Side chains at the interface of a minibinder and a response regulator receiver protein

A valine projects from a helix of the target, a response regulator receiver protein, offering a small hydrophobic knob in a site that also holds several lysines and a loop proline. We follow variants of a 64-residue minibinder that meets this site with two helices and the loop between them. All structures and binding effects are model predictions, and experiments might show something different.

Target sequence: MSLRVLLVDDSKVSRLALTKSLRKIDESLQISEVNSADAAEQHLANENVDLMLIDFNMPERDGLELAEVVTATYPHIKQTLVTANIQDAIRERAAEMGLAFIGKPVKPEELANIIGG

Starting binder sequence: SDRARLERLIERMLREMEGYDIEDDFYDRLIRILNDPSLSFAEAERLIREAFREYREELRRRYQ

Predicted complex (target, then binder):
């Protein structure tokens, strides 16, 4: 059974790169994309998701604000913060929430670990 | 915003390369430029255009 992955990132270039990398790892992945935290919540209300890759820097609501809601409402979803913002404070907050954290540009081996692990 | 303008530039230039399998290293280069806080809009635009020019030239050499 293929994993259902939701990409949450307001950058289309970033989503294109991630989708290409994910397909190289597992062609069977069911990949959906949204460009905001609000769109992510709407998607989750209607569709089942196994894994979320969430960008931190998004307009209006950042990726950690979204992650808090998802953790509370959908605790079965694995979440990974994927961001160019590598400040220690953001990494520490993600760790406190039990989120995996990887930087942009995303390395293939890090993505493979997230998908396989 | 400047970020949105750079994103639209990249999208347009990628459409001009439709038919090529864009390599991961090239996407990585574009992502680094987009997220570099030290670059002004003009500097980022120049680097993006230069990246595409160089990549198209490299592809041309491969496929003559």
């Amino acid at each position: 059974m293929s994993l259902r992955v939701l990409l949450v990132d307001d950058s289309k270039v970033s989503r294109l790169a991630l989708t290409k990398s994910l397909r190289k790892i597992d062609e069977s992945l069911q990949i959906s994309e949204v460009n905001s935290a609000d769109a992510a919540e709407q998607h989750l209300a209607n569709e089942n998701v196994d894994l979320m890759l969430i960008d931190f820097n998004m307009p209006e609501r950042d990726g950690l604000e979204l992650a808090e809601v998802v953790t509370a409402t959908y605790p079965h979803i694995k979440q990974t913060l994927v961001t160019a913002n590598i400040q220690d404070a953001i990494r520490e907050r993600a760790a406190e929430m039990g989120l995996a954290f990887i930087g942009k540009p995303v390395k293939p081996e890090e993505l493979a670990n997230i998908i396989g692990g | 915003s400047d970020r949105a303008r750079l994103e639209r530039l990249i999208e347009r230039m990628l459409r001009e390369m439709e038919g090529y399998d864009i390599e991961d290293d090239f996407y990585d280069r574009l992502i680094r430029i987009l997220n570099d806080p030290s670059l002004s809009f003009a500097e980022a635009e120049r680097l993006i255009r230069e990246a595409f020019r160089e990549y198209r030239e490299e592809l041309r050499r491969r496929y003559q």

At the start, binder Ile10 and Leu34 rest against that valine, target Val13, while binder Asp28, Ile31 and Arg32 gather around target Pro105. Each round alters the working design, meaning the best binder so far, and a change is carried forward only if it improves the prediction.

Round 1 changes binder Glu7 to Lys. This first-helix glutamate hydrogen-bonds to target Ser11 and the backbone of Val13. The resulting binder is predicted to be far looser than the starting design. No reliable bound arrangement emerges, so contacts cannot explain the loss.

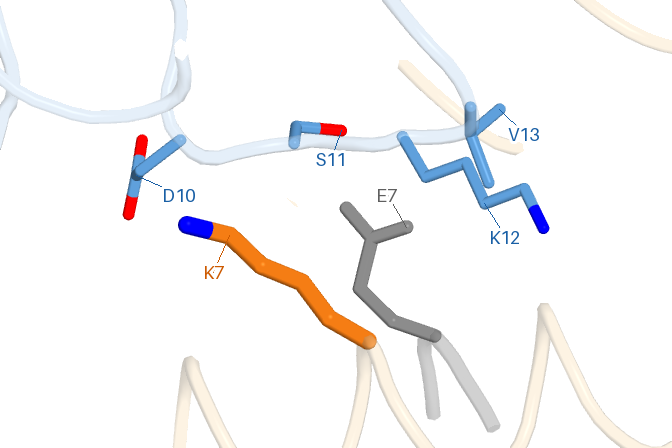
Glu7 to Lys near target Asp10, Ser11 and Val13, with the old side chain gray, the new one orange and target residues blue. The close-ups each come from a single predicted structure, whose polar contacts are dashed; some don't hold up in repeat predictions, and the text doesn't count them.

Round 2 changes binder Arg15 to Tyr, at a first-helix position with no lasting target contact. Basically, this moves predicted binding almost nowhere. Tyrosine finds no steady partner either, which probably explains the indifference.

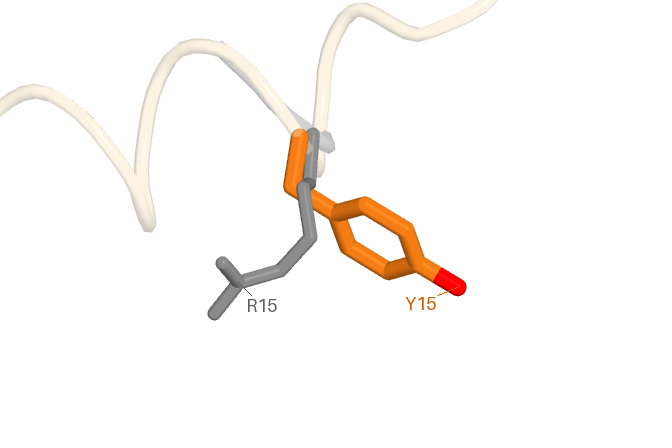
Arg15 to Tyr, with no target residue near enough to draw.

Round 3 changes binder Arg32 to Lys, where the second helix leans on target Pro105. The outcome is a predicted loss of binding. Lysine keeps both the positive charge and the proline contact, leaving the cause unclear.

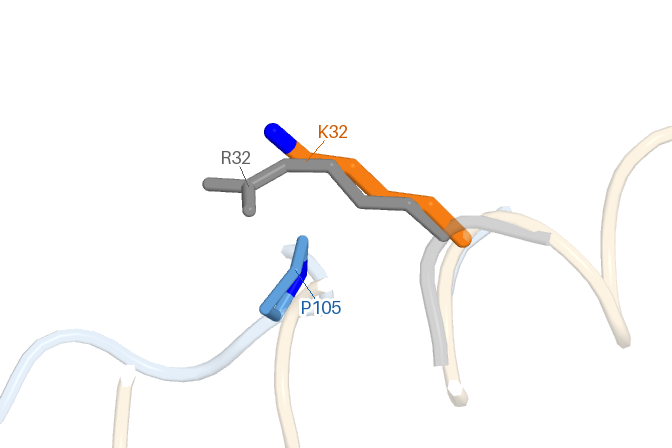
Arg32 to Lys beside target Pro105.

Round 4 changes binder Tyr27 to Leu. The tyrosine, on the second helix, lies against target Ala17 and Lys20. The resulting binder is modelled as tighter and becomes the working design. Leucine keeps both contacts and adds target Leu16, while binder Ile31 now reaches target Val13 and binder Glu7 loses its backbone hydrogen bond there. A smaller nonpolar side chain may let the helices fit together better.

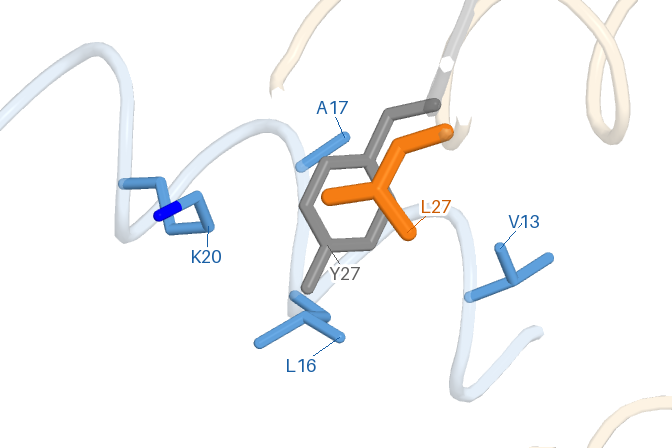
Tyr27 to Leu among target Val13, Leu16, Ala17 and Lys20.

Round 5 changes binder Asp24 to Gln and Asp28 to Asn, both on the second helix. The first aspartate forms a salt bridge with target Lys24, and the second touches target Pro105. Together they push predicted binding upward, and both changes are kept. Binder Gln24 hydrogen-bonds to target Ser21 and the backbone of Ala17, while binder Asn28 stays on the proline. The new bonds may outweigh the salt bridge, but neither change can be credited alone.

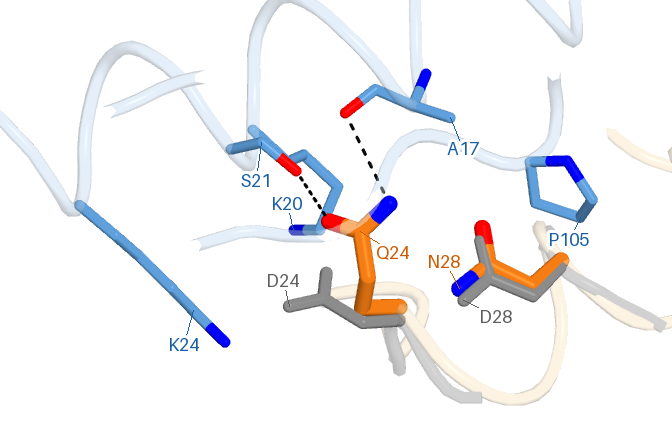
Asp24 to Gln and Asp28 to Asn, with target Ala17, Ser21, Lys24 and Pro105.

Round 6 changes binder Arg32, the neighbor of target Pro105, to Pro. The outcome is a computed loss of binding. That contact survives, but others shift: despite some gains, binder Leu30 and Ile31 leave target Val13, and binder Gln24 loses its bond to the target backbone. Proline lacks the backbone hydrogen that a helix needs and probably distorts this one.

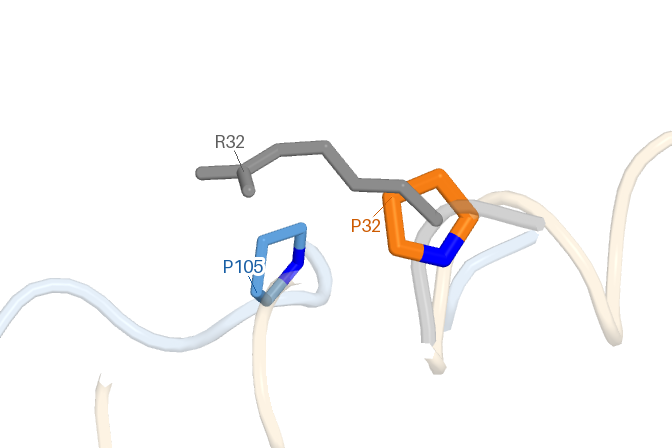
Arg32 to Pro beside target Pro105.

Round 7 changes binder Leu27 to Phe and Ile31 to Asp. The leucine touches target Leu16, Ala17 and Lys20, and the isoleucine spans target Val13 and Pro105. This binder is predicted to be far looser than the working design, and the model cannot place it reliably. A bulky ring, a charge between nonpolar groups, or both could be responsible.

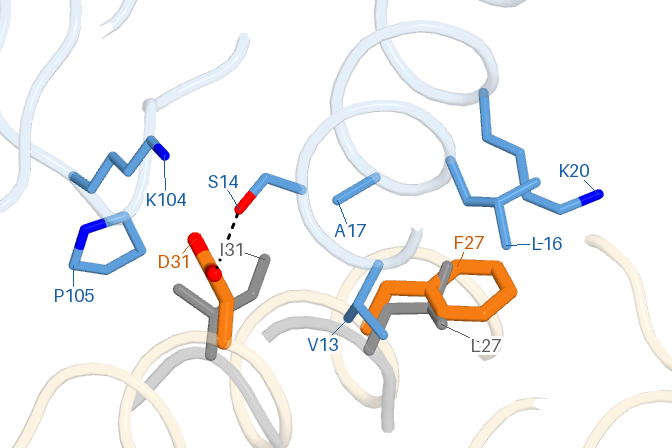
Leu27 to Phe and Ile31 to Asp, with target Val13, Leu16, Ala17, Lys20 and Pro105.

Round 8 changes binder Ile22 to Asp, at a loop position whose backbone hydrogen-bonds to target Lys20. The change pushes modelled binding downward. Aspartate only grazes target Leu16 and Lys20, and the hydrogen bond is gone. An acid near a lysine does not guarantee a salt bridge, and isoleucine may help hold the loop in position.

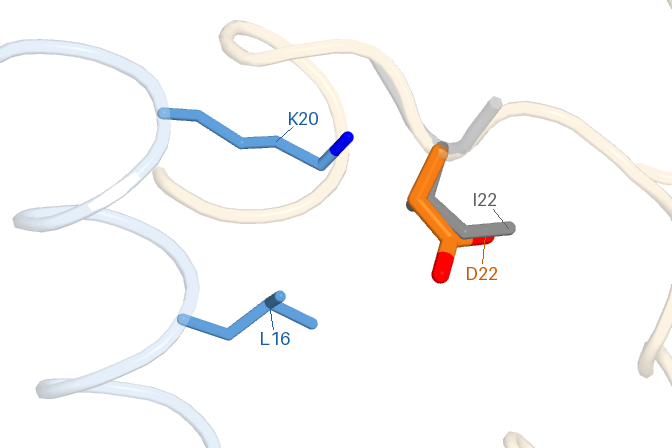
Ile22 to Asp near target Leu16 and Lys20.

Round 9 changes binder Glu11 to Tyr and Leu27 to Val. The first-helix glutamate forms a salt bridge with target Lys12, and the leucine meets target Leu16, Ala17 and Lys20. The outcome is a large predicted loss, with no dependable complex to inspect. Removing the charge pair and shortening the hydrophobic side chain are both plausible causes.

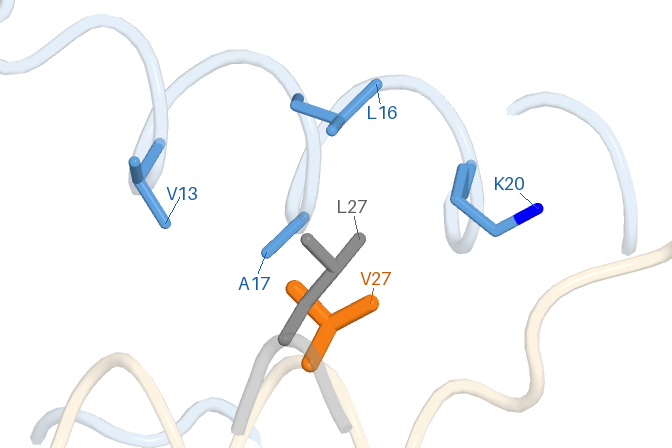
Leu27 to Val among target Val13, Leu16, Ala17 and Lys20.

Round 10 changes binder Leu14 to Val, where the first helix just brushes target Leu16. The resulting binder is expected to be looser than the working design. Valine holds no steady contact, and its shorter reach or poorer fit to a helix may account for the loss.

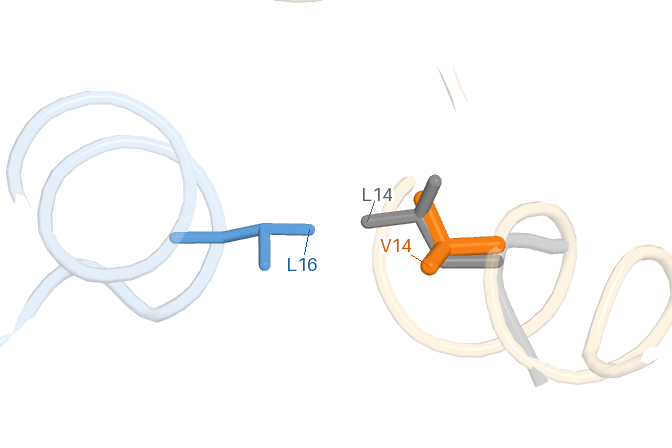
Leu14 to Val near target Leu16.

Round 11 changes binder Glu7, still hydrogen-bonded to target Ser11, to Tyr. Basically, this sends predicted binding downward. Tyrosine lies against target Asp10 and Ser11 and hydrogen-bonds to the aspartate instead, while binder Ile31 gains target Lys104. These contacts look reasonable and do not explain the decline.

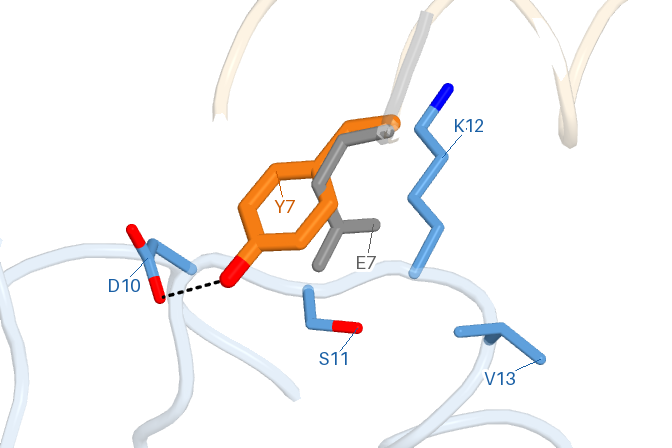
Glu7 to Tyr near target Asp10 and Ser11.

Round 12 changes binder Ile31, which bridges target Val13 and Pro105, to Met. The outcome is a large loss of computed binding. Methionine touches target Val13 and Ser14 but leaves the proline, as does binder Arg32, and binder Leu27 loses target Lys20. Hydrophobicity alone seems insufficient without isoleucine's compact, branched shape.

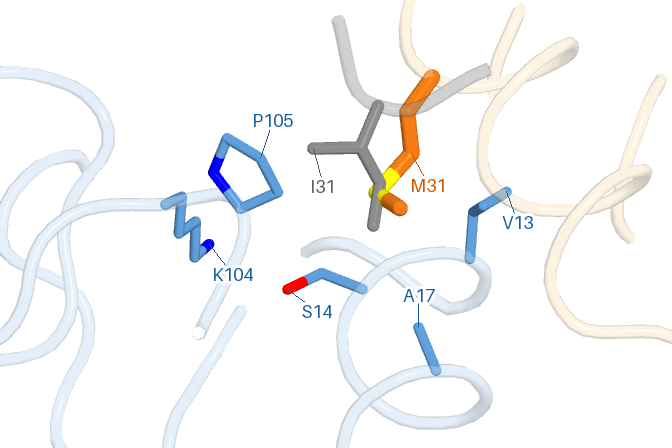
Ile31 to Met among target Val13, Ser14 and Pro105.

Round 13 changes the same bridging Ile31 to Gln. This binder is predicted to be far looser than the working design. Glutamine retains only target Val13, and binder Ile10 slips off that valine. As with methionine, an unbranched side chain fails to span the gap, and polarity may add a further cost.

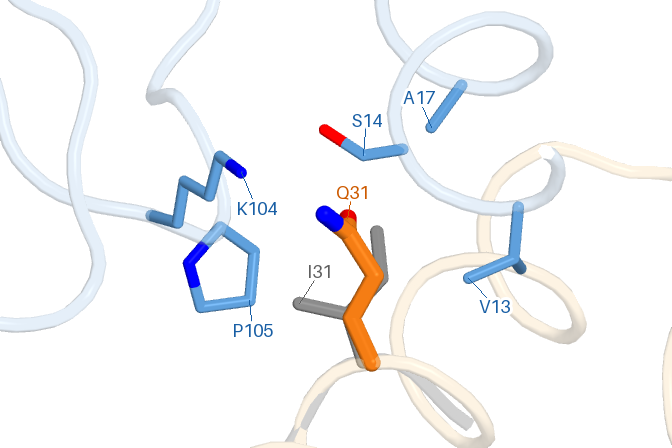
Ile31 to Gln among target Val13, Ser14 and Pro105.

Round 14 changes binder Arg32, resting on target Pro105, to Ile. This leaves modelled binding about where it was. Isoleucine keeps the proline contact, suggesting that a positive charge is not required here.

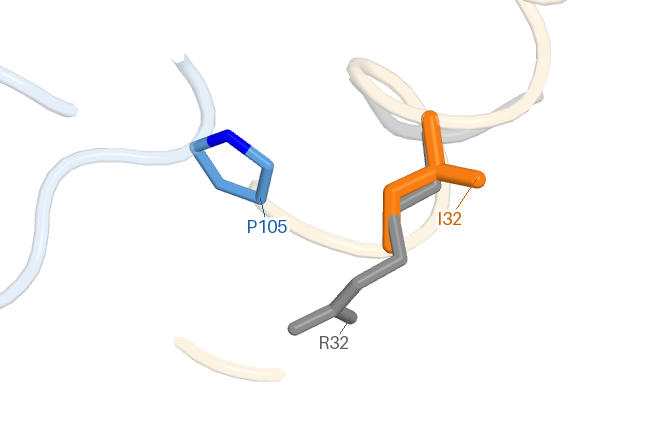
Arg32 to Ile beside target Pro105.

Round 15 changes binder Glu11 to Gly and Leu14 to Ala. The glutamate pairs with target Lys12, and the leucine skims target Leu16. The outcome is a predicted loss of binding. Neither small replacement maintains a target contact, and glycine may also loosen the helix, though the two effects cannot be separated.

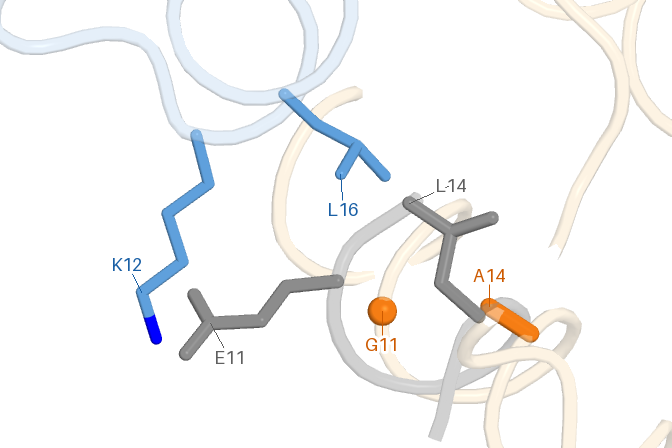
Glu11 to Gly and Leu14 to Ala, with target Lys12 and Leu16.

Round 16 changes binder Leu27 to Ile and Arg32 to Leu. The former sits against target Leu16, Ala17 and Lys20, the latter against target Pro105. The resulting binder is modelled as looser than the working design. Both replacements keep those partners, but binder Ile31 loses target Val13, perhaps because the second helix shifts.

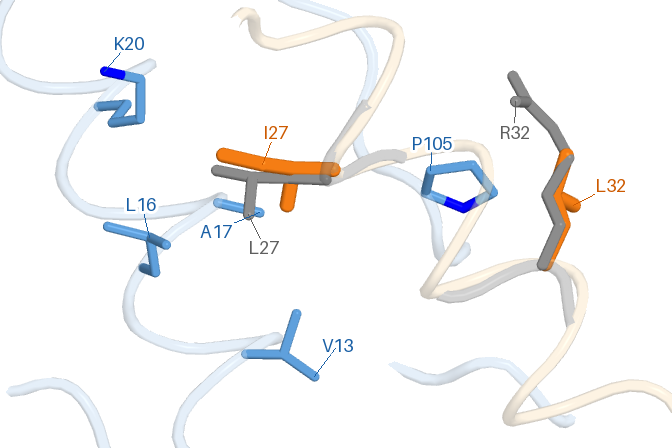
Leu27 to Ile and Arg32 to Leu, with target Val13, Leu16, Ala17, Lys20 and Pro105.

Round 17 changes binder Arg32 to Leu alone, again opposite target Pro105. Basically, predicted binding goes nowhere, and the proline contact remains. This points to Leu27 to Ile as the source of the previous loss, possibly because branching next to the backbone fits poorly at that position.

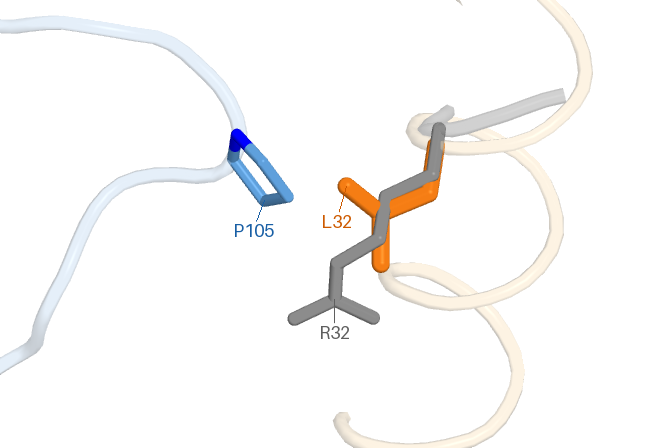
Arg32 to Leu beside target Pro105.

Round 18 changes binder Gln24 to Trp. The glutamine hydrogen-bonds to target Ser21 and the backbone of Ala17. The outcome is a loss of predicted binding. Tryptophan keeps the serine bond and lies against target Ala17 and Pro108, while binder Leu27 gains target Val13. The added packing apparently fails to repay the missing backbone bond.

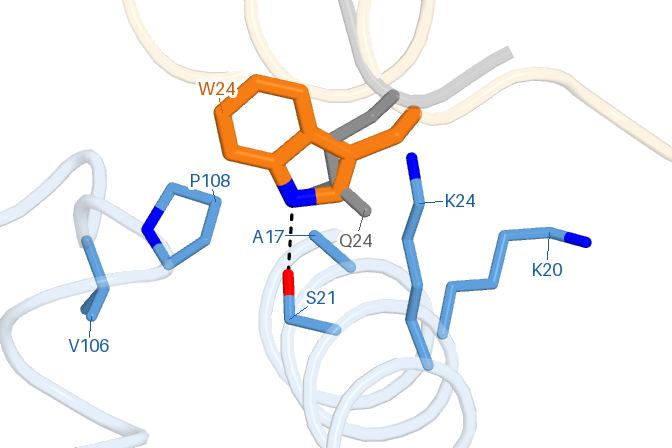
Gln24 to Trp near target Ala17, Ser21 and Pro108.

Round 19 changes binder Glu7 to Lys, with the glutamate now touching and hydrogen-bonding to target Ser11 only. The resulting binder is predicted to be tighter than the working design, and the change is kept. Lysine stays against the serine and forms a salt bridge with target Asp10, while binder Leu14 and Leu27 both reach target Val13. The same change fares far worse in round 1. The intervening changes may have reseated the binder so that lysine can pair with the aspartate, a reminder that a substitution's effect depends on its background.

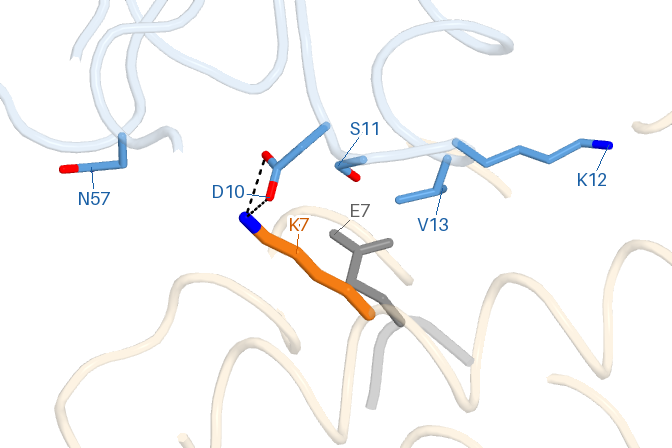
Glu7 to Lys near target Asp10, Ser11, Val13 and Asn57.

The best design overall carries Glu7 to Lys, Asp24 to Gln, Tyr27 to Leu and Asp28 to Asn. It is predicted to bind far better than the start, with a confidently modelled interface.

Final binder sequence: SDRARLKRLIERMLREMEGYDIEQDFLNRLIRILNDPSLSFAEAERLIREAFREYREELRRRYQ

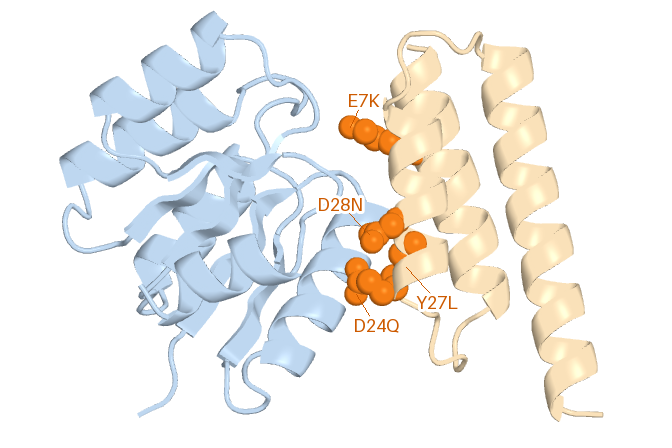
The final complex, with the target pale blue, the binder pale orange and side chains that differ from the start as orange spheres.

For this target, the predictions favor a closely fitted aliphatic core. Binder Ile31 spans target Val13 and Pro105, binder Leu27 lies along the target helix, and binder Ile10, Leu14 and Leu30 help enclose the valine. Around that core they favor matched polar partners: binder Lys7 against target Asp10 once the other kept changes are present, binder Gln24 against target Ser21 and Ala17 (introduced together with binder Asn28), and the binder's Asp21 and Ile22 backbone against target Lys20. Binder Glu11 beside target Lys12 appears worth keeping, though it is never changed alone. Binder position 32 accepts Arg, Ile or Leu.

On the binder, the predictions disfavor unbranched or polar replacements at 31, Tyr and probably Ile at 27, a shorter side chain at 14, Tyr at 7, Asp at 22, Trp at 24, and Lys or Pro at 32.